Target, a DUF4358 domain-containing protein from Eubacteriales: MKKIMGFVAALALSAAIFSGCQSSKDITIDVNALADDLKNSIEFVDTLSESKDSAFFDIYEIDDTDIKVKKNYVGSATSEEITVIEAVDQDAAKRVNEAVELHLADYIDQFQDYAPEQVPKLQNPVFMQKGKYVILCVSDDNDTAKETIEKYTNSATTG

Starting binder, a 122-residue nanobody (VHH): QVQLVESGGGSVQPGESLRLSCQASGRGFKYITMAWYRQAPGKQRELVARITKRGRTIYGDSAWGRFTISRDNTRNTVYLQMTSLNVEDTAVYYCNGIIPNLENRLDLDDYWGRGTQVTVSS

This is the structural model for those sequences.
Amino acid sequence: MKKIMGFVAALALSAAIFSGCQSSKDITIDVNALADDLKNSIEFVDTLSESKDSAFFDIYEIDDTDIKVKKNYVGSATSEEITVIEAVDQDAAKRVNEAVELHLADYIDQFQDYAPEQVPKLQNPVFMQKGKYVILCVSDDNDTAKETIEKYTNSATTG
Amino acid sequence: QVQLVESGGGSVQPGESLRLSCQASGRGFKYITMAWYRQAPGKQRELVARITKRGRTIYGDSAWGRFTISRDNTRNTVYLQMTSLNVEDTAVYYCNGIIPNLENRLDLDDYWGRGTQVTVSS
Repeated sequence: MKKIMGFVAALALSAAIFSGCQSSKDITIDVNALADDLKNSIEFVDTLSESKDSAFFDIYEIDDTDIKVKKNYVGSATSEEITVIEAVDQDAAKRVNEAVELHLADYIDQFQDYAPEQVPKLQNPVFMQKGKYVILCVSDDNDTAKETIEKYTNSATTG
Repeated sequence: QVQLVESGGGSVQPGESLRLSCQASGRGFKYITMAWYRQAPGKQRELVARITKRGRTIYGDSAWGRFTISRDNTRNTVYLQMTSLNVEDTAVYYCNGIIPNLENRLDLDDYWGRGTQVTVSS
């Protein structure tokens, strides 16, 4: 109960989502540039590699007709990950956001048995929906992740 | 460490139906993408149907409109309901499971049953 409530509370980075939804419905994010900036700015424990499309769609169970552009970097031995998705529209982004929440819940359950030390970062990710974009960063450095994402979601800089 | 055991194969006449079952043992069935493949003598193994952990289905060309894949997570079982069978459906049918590899997240673990024979002849 507490871990699940903590996870929901951590995912309630919805304060960022609420702020983003009001101010960012016309915003454009370069998905590849943001994903690469996150990968380069955060000192990950793992070496992150780009997933293949078949693994991405099998693991995340996102309908490919909902996605316009995506970038997914995953650690091979940790729960670390970067996922940046441009959905086709805002309704598709809600479906994508829900699928990512389910993915996180699945991994929390699986890592609890396999490598429980990986679970805290899955329970407290940087995770948000901003207009038609869904952004997830699982790392040990949420401050850097948030600062990096803000470069792309604050309208003063478009890129 | 997932074991898959197929059942329900047998001999039938053209036009008849069969239901195949695949029982999974081990943990984590609810995270496994399950599939049925088949292989006729002298042919390559081909996808018949796939069902994801969330119940989305994909059918191979040979199965479209005639076969239905389903799963029951409380029984750790996947089913293939086959209708309107014809002689070209004669094959060994294999259950397949794919689960994320947590030791290397770029890889998936791939499990196969031993197969069950389906024979359609008049």

The site is largely acidic. It includes helical target residues D58, I59, L102, D106, Y107 and D109 to Y114, loop residues S49 to K52, E61 and G75 to E80, and strand residues V74 and E81. The binder's CDR1 initially lies near target D109, its CDR2 gathers around target E61, and its CDR3 extends from target Y114 to S49. Numbering is sequential along each chain and follows no antibody scheme. All structures and outcomes come from computational prediction, and none has been confirmed by experiment.

Round 1 substitutes R to V at position 54, in CDR2, and computed binding goes down. The binder's arginine lies against target E61 and L102, makes a backbone hydrogen bond to E61 and forms a salt bridge with target D106. Valine is short, branched and uncharged, so it probably cannot serve this acidic patch. The model finds no reliable placement for the variant, leaving its contacts unknown. The starting design remains the running best.

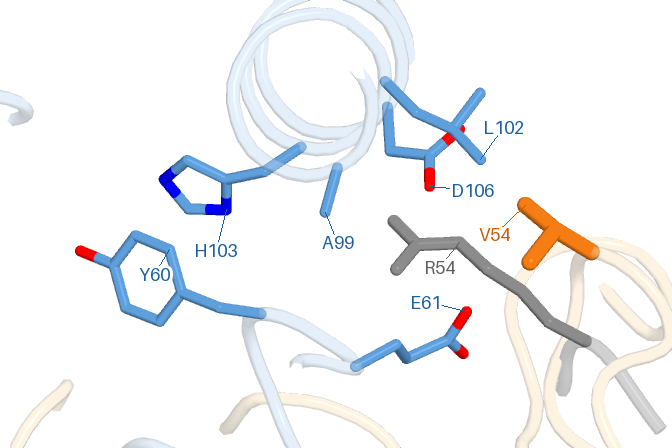
R to V at binder position 54 near target E61, L102 and D106, with the old side chain in gray, the new one in orange and target residues in blue. In every panel, a dashed line is a polar contact in that particular model; the text follows the consensus of the predictions, so the two can differ.

Round 2 makes two CDR3 substitutions, E to S at position 103 and L to D at position 106, and the modelled interface improves. Binder E103 rests against target Y114, whereas serine only grazes Y114 and S76. Binder L106 contacts target S49; the aspartate hydrogen-bonds to S49, meets S51 and pairs backbone to backbone with K52. Binder R54 also gains a salt bridge with target E61. A polar residue plausibly suits this serine-bearing loop, and removing a glutamate may ease repulsion from the target, but the two effects are not separated. Both substitutions enter the running best.

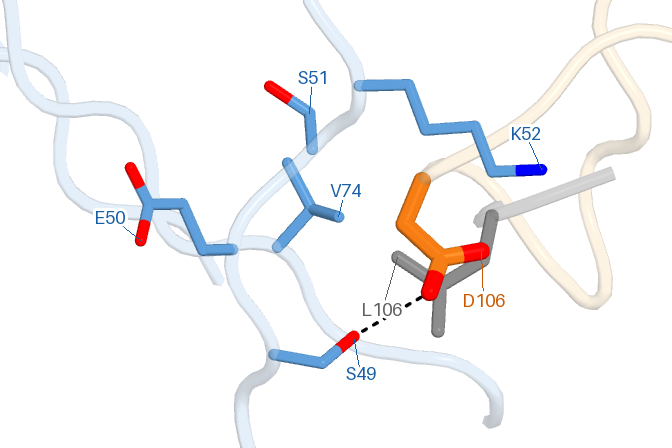
L to D at binder position 106, with target S49, S51 and K52.

Round 3 changes L to F at position 102, D to E at position 107 and L to D at position 108, all in CDR3. Computed binding goes down sharply. Binder F102 meets the same target residues as the leucine: Y107, Q110, F111 and Y114. Binder E107, however, loses the salt bridge with target K52, and binder D108 gives up the leucine's contacts with target A55, D58 and I59. The binder also settles in a different position. A carboxylate beside target D58 is a plausible liability, though no single substitution can be blamed, and none is kept.

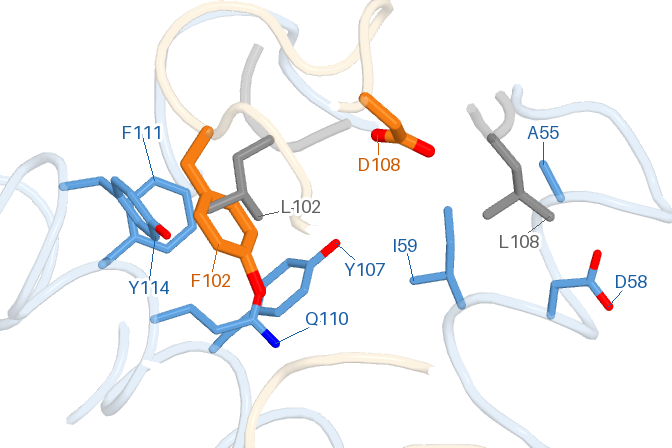
L to F at binder position 102 and L to D at position 108, with target A55, D58, I59, Y107, F111 and Y114.

Round 4 combines Y to F at position 31 (CDR1), K to L at position 53 (CDR2) and R to H at position 105 (CDR3), and the calculation disfavors the set. Binder F31 loses the tyrosine's hold on target D106, D109 and Q110. Binder L53 touches target D106 but lacks the lysine's hydrogen bonds to the backbone of target D58 and I59. Binder H105 bonds to the backbone of target G75 and S76 but forfeits the salt bridge with E81. The binder moves, bringing its F29 against target Q110, F111 and Y114. Losing two basic side chains may explain the result, and the running best stands.

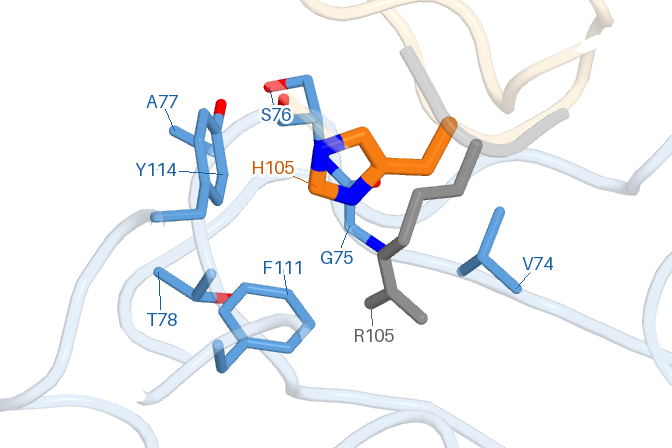
R to H at binder position 105, with target G75, S76, A77 and F111.

In round 5, R to F at position 54 leaves the binder much less likely to bind, by the model. Phenylalanine keeps the backbone hydrogen bond to target E61 and lies against target E61, L102 and D106, but the salt bridges with both acids are gone. Binder T33 and K53 also lose their hydrogen bonds to target D58. Nonpolar contact apparently cannot replace charge pairing here, and arginine stays.

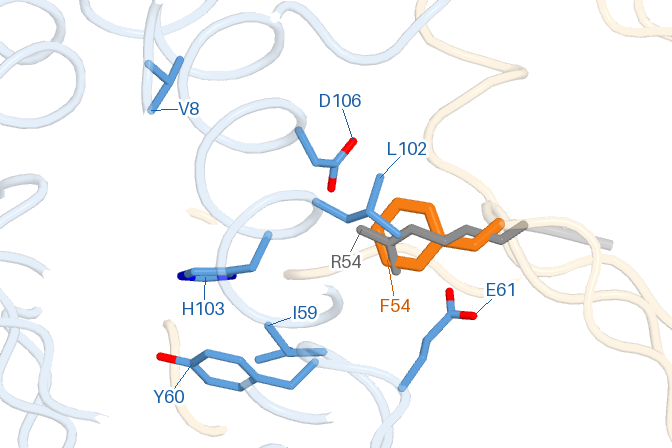
R to F at binder position 54, with target E61, L102 and D106.

Round 6 tests Y to F at position 31 alone, and computed binding is essentially unchanged. The ring still lies against target D106, D109 and Q110, and only the hydrogen bond to D109 is lost. The hydroxyl therefore seems dispensable, which points to position 53, position 105 or the combination as the source of the decline in round 4. The running best retains tyrosine.

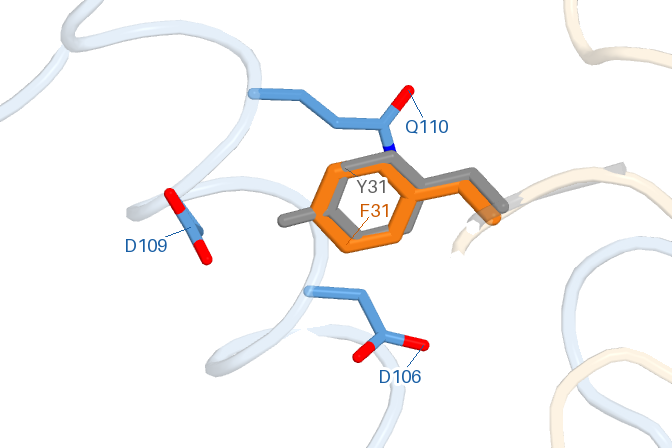
Y to F at binder position 31, with target D106, D109 and Q110.

With R to K at position 54 in round 7, the modelled interface deteriorates. Lysine stays against target E61 and hydrogen-bonds to the backbone of target Y60, but it makes neither of the arginine's salt bridges and no longer meets target L102. Binder K53 takes over the pairing with target D106 while losing its bond to the target D58 backbone. Positive charge alone appears insufficient, perhaps because arginine's longer, forked end can engage more partners. The substitution is dropped.

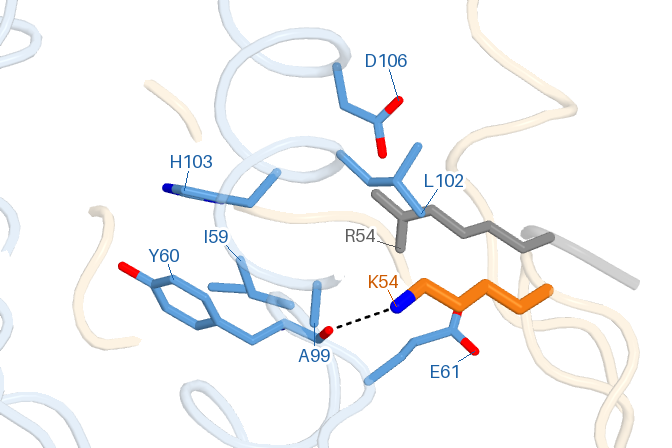
R to K at binder position 54, with target Y60, E61, L102 and D106.

Round 8 introduces K to R at position 30 in CDR1, with P to V at position 100 and S to A at position 103 in CDR3. The calculation favors the combination. Binder R30 preserves the salt bridge with target D109, binder V100 preserves the contact with target I59, and binder A103 brushes target S76 and Y114 as serine does. The one new interaction is a backbone hydrogen bond from binder K53 to target E61. These similar contacts do little to explain the gain or assign it to one substitution. All three are carried forward.

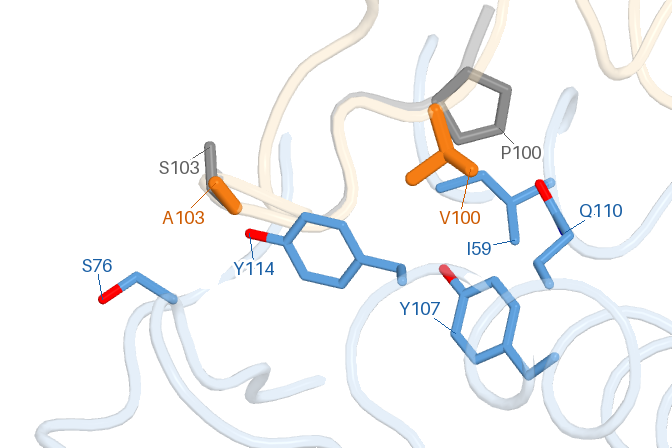
P to V at binder position 100 and S to A at position 103, with target I59, S76 and Y114.

Round 9 repeats R to F at position 54 on the updated running best, and computed binding goes down. The ring again touches target E61, L102 and D106 without pairing with either acid, and the hydrogen bonds to target Y60 and E61 disappear. Binder T33 and K53 again lose their bonds to target D58, suggesting that the arginine helps position its neighbors. It is retained.

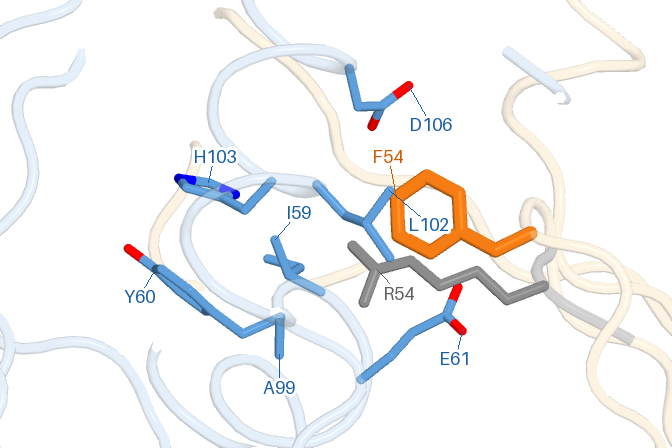
R to F at binder position 54, with target Y60, E61, L102 and D106.

Round 10, R to Q at position 54, yields a design that is less likely to bind, by the model. Glutamine remains in contact with target E61 and L102 but reproduces none of the arginine's hydrogen bonds or salt bridges. Binder K53 pairs with target D106 and, like binder T33, lets go of target D58. A neutral amide seems a poor match for the two carboxylates, and it is not kept.

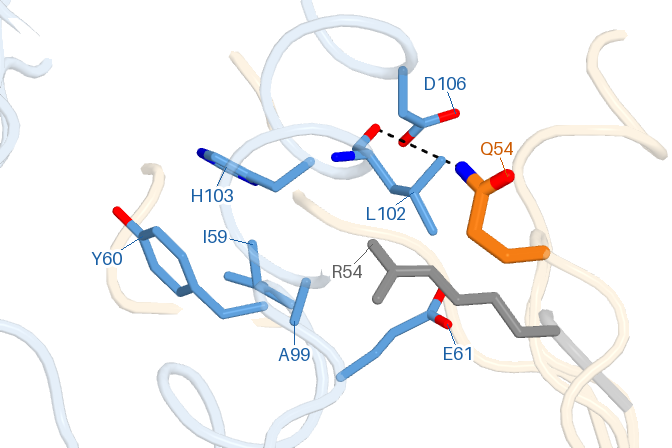
R to Q at binder position 54, with target Y60, E61, L102 and D106.

Round 11 places R to Y at position 54, which the calculation disfavors. Tyrosine contacts target E61, L102 and D106 and adds a hydrogen bond to that aspartate. This apparently does not offset the lost salt bridges, and binder T33, K53 and I98 each lose an interaction with target D58. The running best is unchanged.

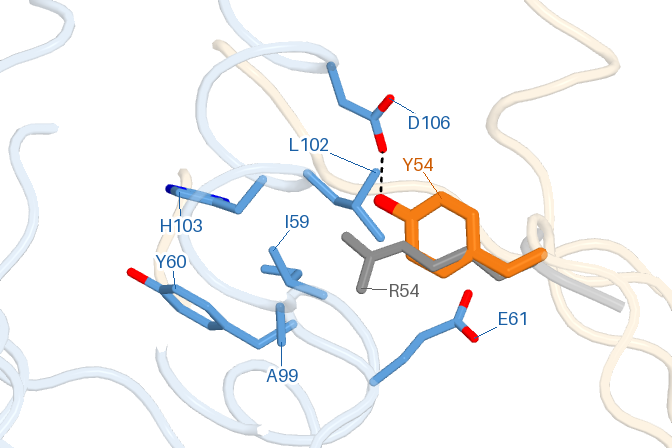
R to Y at binder position 54, with target E61, L102 and D106.

In round 12 the substitution is T to N at position 52, in CDR2, and the modelled interface deteriorates. Asparagine touches and hydrogen-bonds to target E61 just as threonine does, so its own contacts do not explain the decline. The cost may be indirect: binder K53 trades its salt bridge with target E61 for one with target D106, and binder T33 and K53 lose their bonds to target D58. Threonine stays.

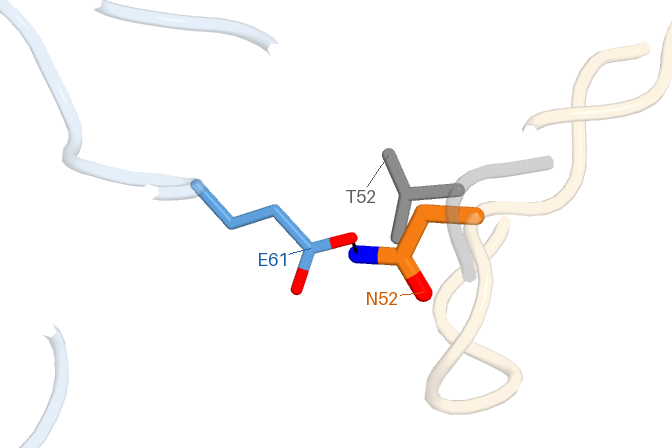
T to N at binder position 52, with target E61.

Round 13 changes R to Y at position 105, and computed binding goes down steeply. The binder's arginine lies among target V74, S79, Y107 and F111, hydrogen-bonds to the backbone of target G75, T78 and E80, and forms a salt bridge with target E81. Tyrosine contacts only G75. The pocket seems to need a long, flexible cation that can donate hydrogen bonds in several directions, which also fits the histidine result in round 4. The substitution is discarded.

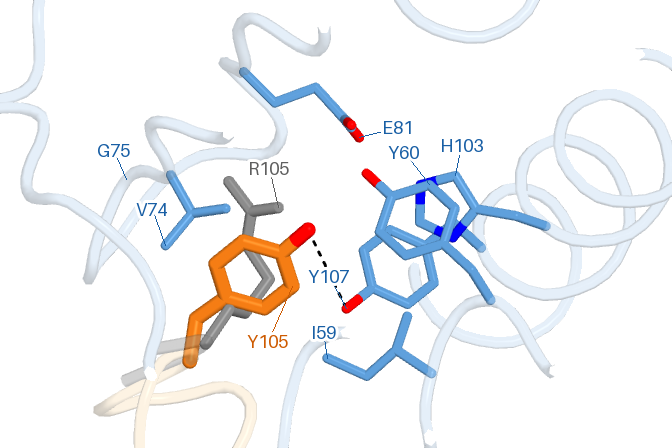
R to Y at binder position 105, with target V74, G75, E81 and Y107.

Round 14 brings together R to S at position 30, N to D at position 104 and D to W at position 107. By the model, the result is less likely to bind. Binder S30 loses the salt bridge with target D109, while position 104 stays at the fringe of target S76. Binder W107 only skims target K52 and A55, giving up the salt bridge with K52, and binder D106 loses its backbone bond to that lysine. The missing charge pairs are a likely cause, although their shares are unresolved. None of the three is kept.

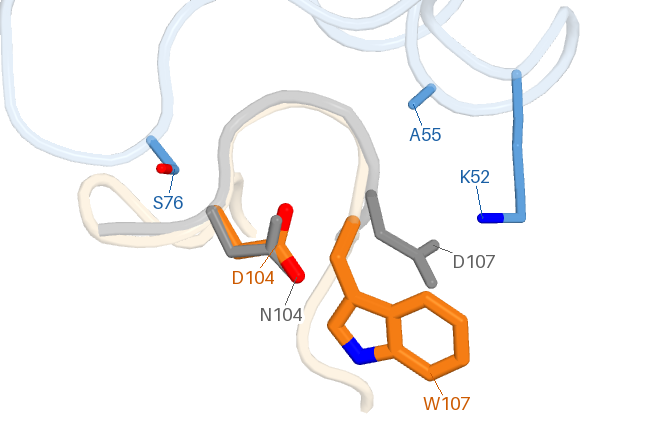
D to W at binder position 107 and N to D at position 104, with target K52, A55 and S76.

Round 15 pairs K to G at position 53 with R to I at position 54, and the calculation strongly disfavors it. In the running best, these binder residues bond to the target backbone from D58 to E61 and form salt bridges with target E61 and D106. Neither replacement carries a charge or a side-chain hydrogen-bond donor, which probably leaves CDR2 without its anchor. No dependable arrangement of the complex emerges, so new contacts cannot be described. Both basic residues stay.

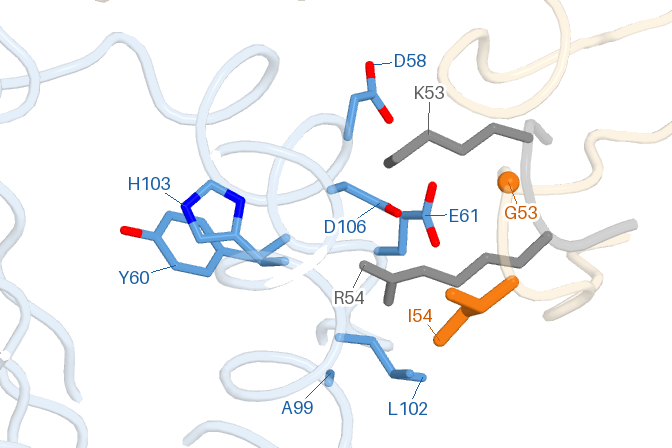
R to I at binder position 54 and K to G at position 53, with target D58, Y60, E61 and D106.

Round 16 substitutes D to E at position 110, in CDR3, and computed binding goes up. Neither side chain makes a lasting contact with the target. Elsewhere, binder R105 comes to rest against target G75 and binder L108 leaves target I59. The contacts offer no clear explanation, though an effect on the shape of CDR3 is possible. Glutamate joins the running best.

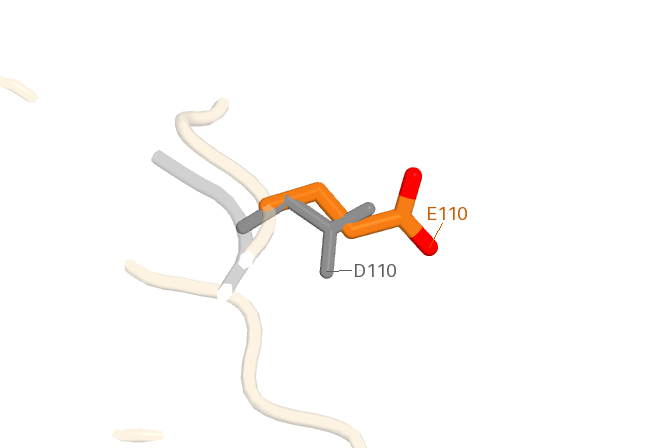
D to E at binder position 110, with no target residue near enough to be drawn.

After L to E at position 102 in round 17, the modelled interface deteriorates severely. The binder's leucine sits against target Y107, Q110, F111 and Y114, whereas glutamate makes only glancing contact with target S76 and Y114. Binder R105 also loses its salt bridge with target E81. A charged group is presumably hard to bury in this largely aromatic patch, where phenylalanine holds its contacts in round 3. Leucine is retained.

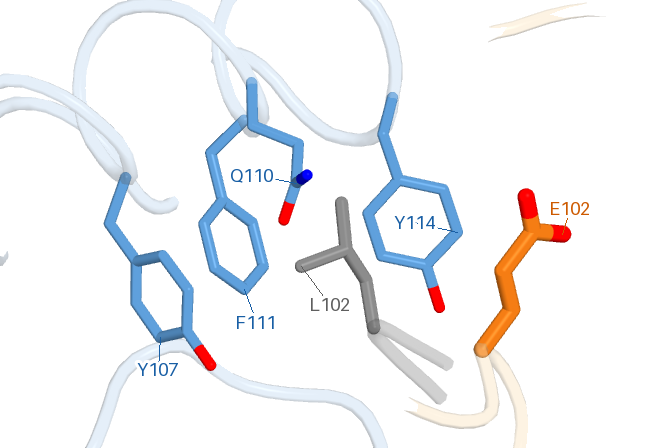
L to E at binder position 102, with target Y107, Q110, F111 and Y114.

Round 18 makes Y to E at position 31 and D to E at position 107, leaving the design far less likely to bind, by the model. Binder E31 still touches target Q110 but loses the hydrogen bond to target D109 and puts a negative charge beside target D106. Binder R30 loses its salt bridge with target D109 as well. Binder E107 keeps the salt bridge with target K52, so repulsion at position 31 is the likelier cause, though it is not tested alone. Neither substitution is carried forward.

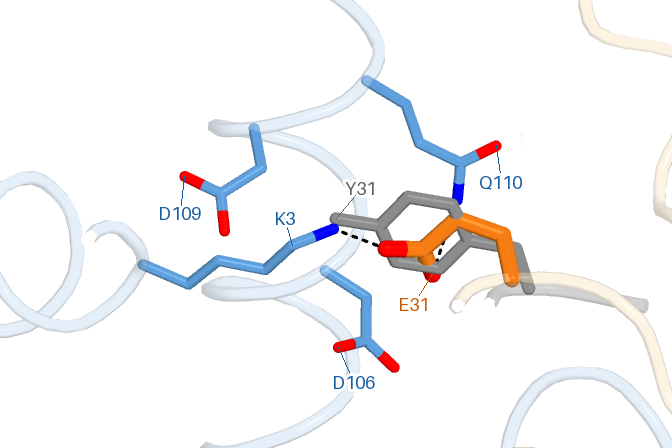
Y to E at binder position 31, with target D106, D109 and Q110.

The best design overall is that of round 16, which differs from the start at binder R30, V100, A103, D106 and E110. Its computed binding is far better than the starting design's, and its predicted interface is moderately confident.

Final sequence: QVQLVESGGGSVQPGESLRLSCQASGRGFRYITMAWYRQAPGKQRELVARITKRGRTIYGDSAWGRFTISRDNTRNTVYLQMTSLNVEDTAVYYCNGIIVNLANRDDLDEYWGRGTQVTVSS

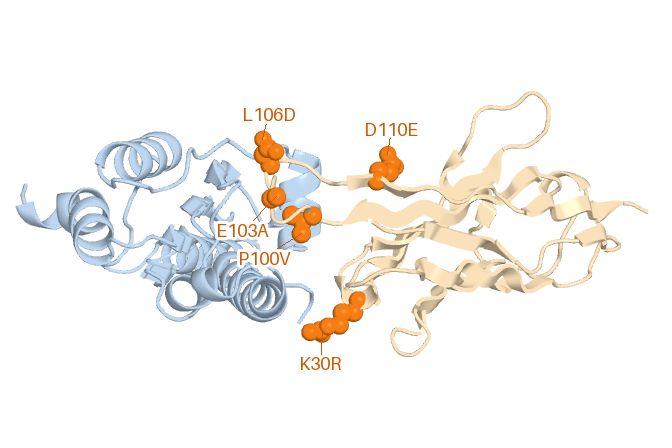
The whole final complex, with the target in pale blue, the binder in pale orange and side chains that differ from the start as orange spheres.

The predictions favor a binder that meets this target's acids with long, basic side chains. The clearest preferences are arginine at position 54, beside target E61 and D106, and arginine at position 105, reaching target E81 and the neighboring loop backbone. Binder T52 and K53 support the hold on target D58 to E61, and a basic residue at position 30 pairs with target D109. The model also favors leucine at position 102 against target Y107, F111 and Y114, and accepts either tyrosine or phenylalanine at position 31. With less certainty, since they change only in combinations, it favors aspartates at positions 106 and 107 along target S49 to K52, valine at 100, a small residue at 103 and leucine at 108. Glutamate at position 110 helps the prediction without a steady contact of its own. The calculations argue against replacing either key arginine, even with lysine at position 54, and against an acid at position 102 or, probably, at 31 or 108.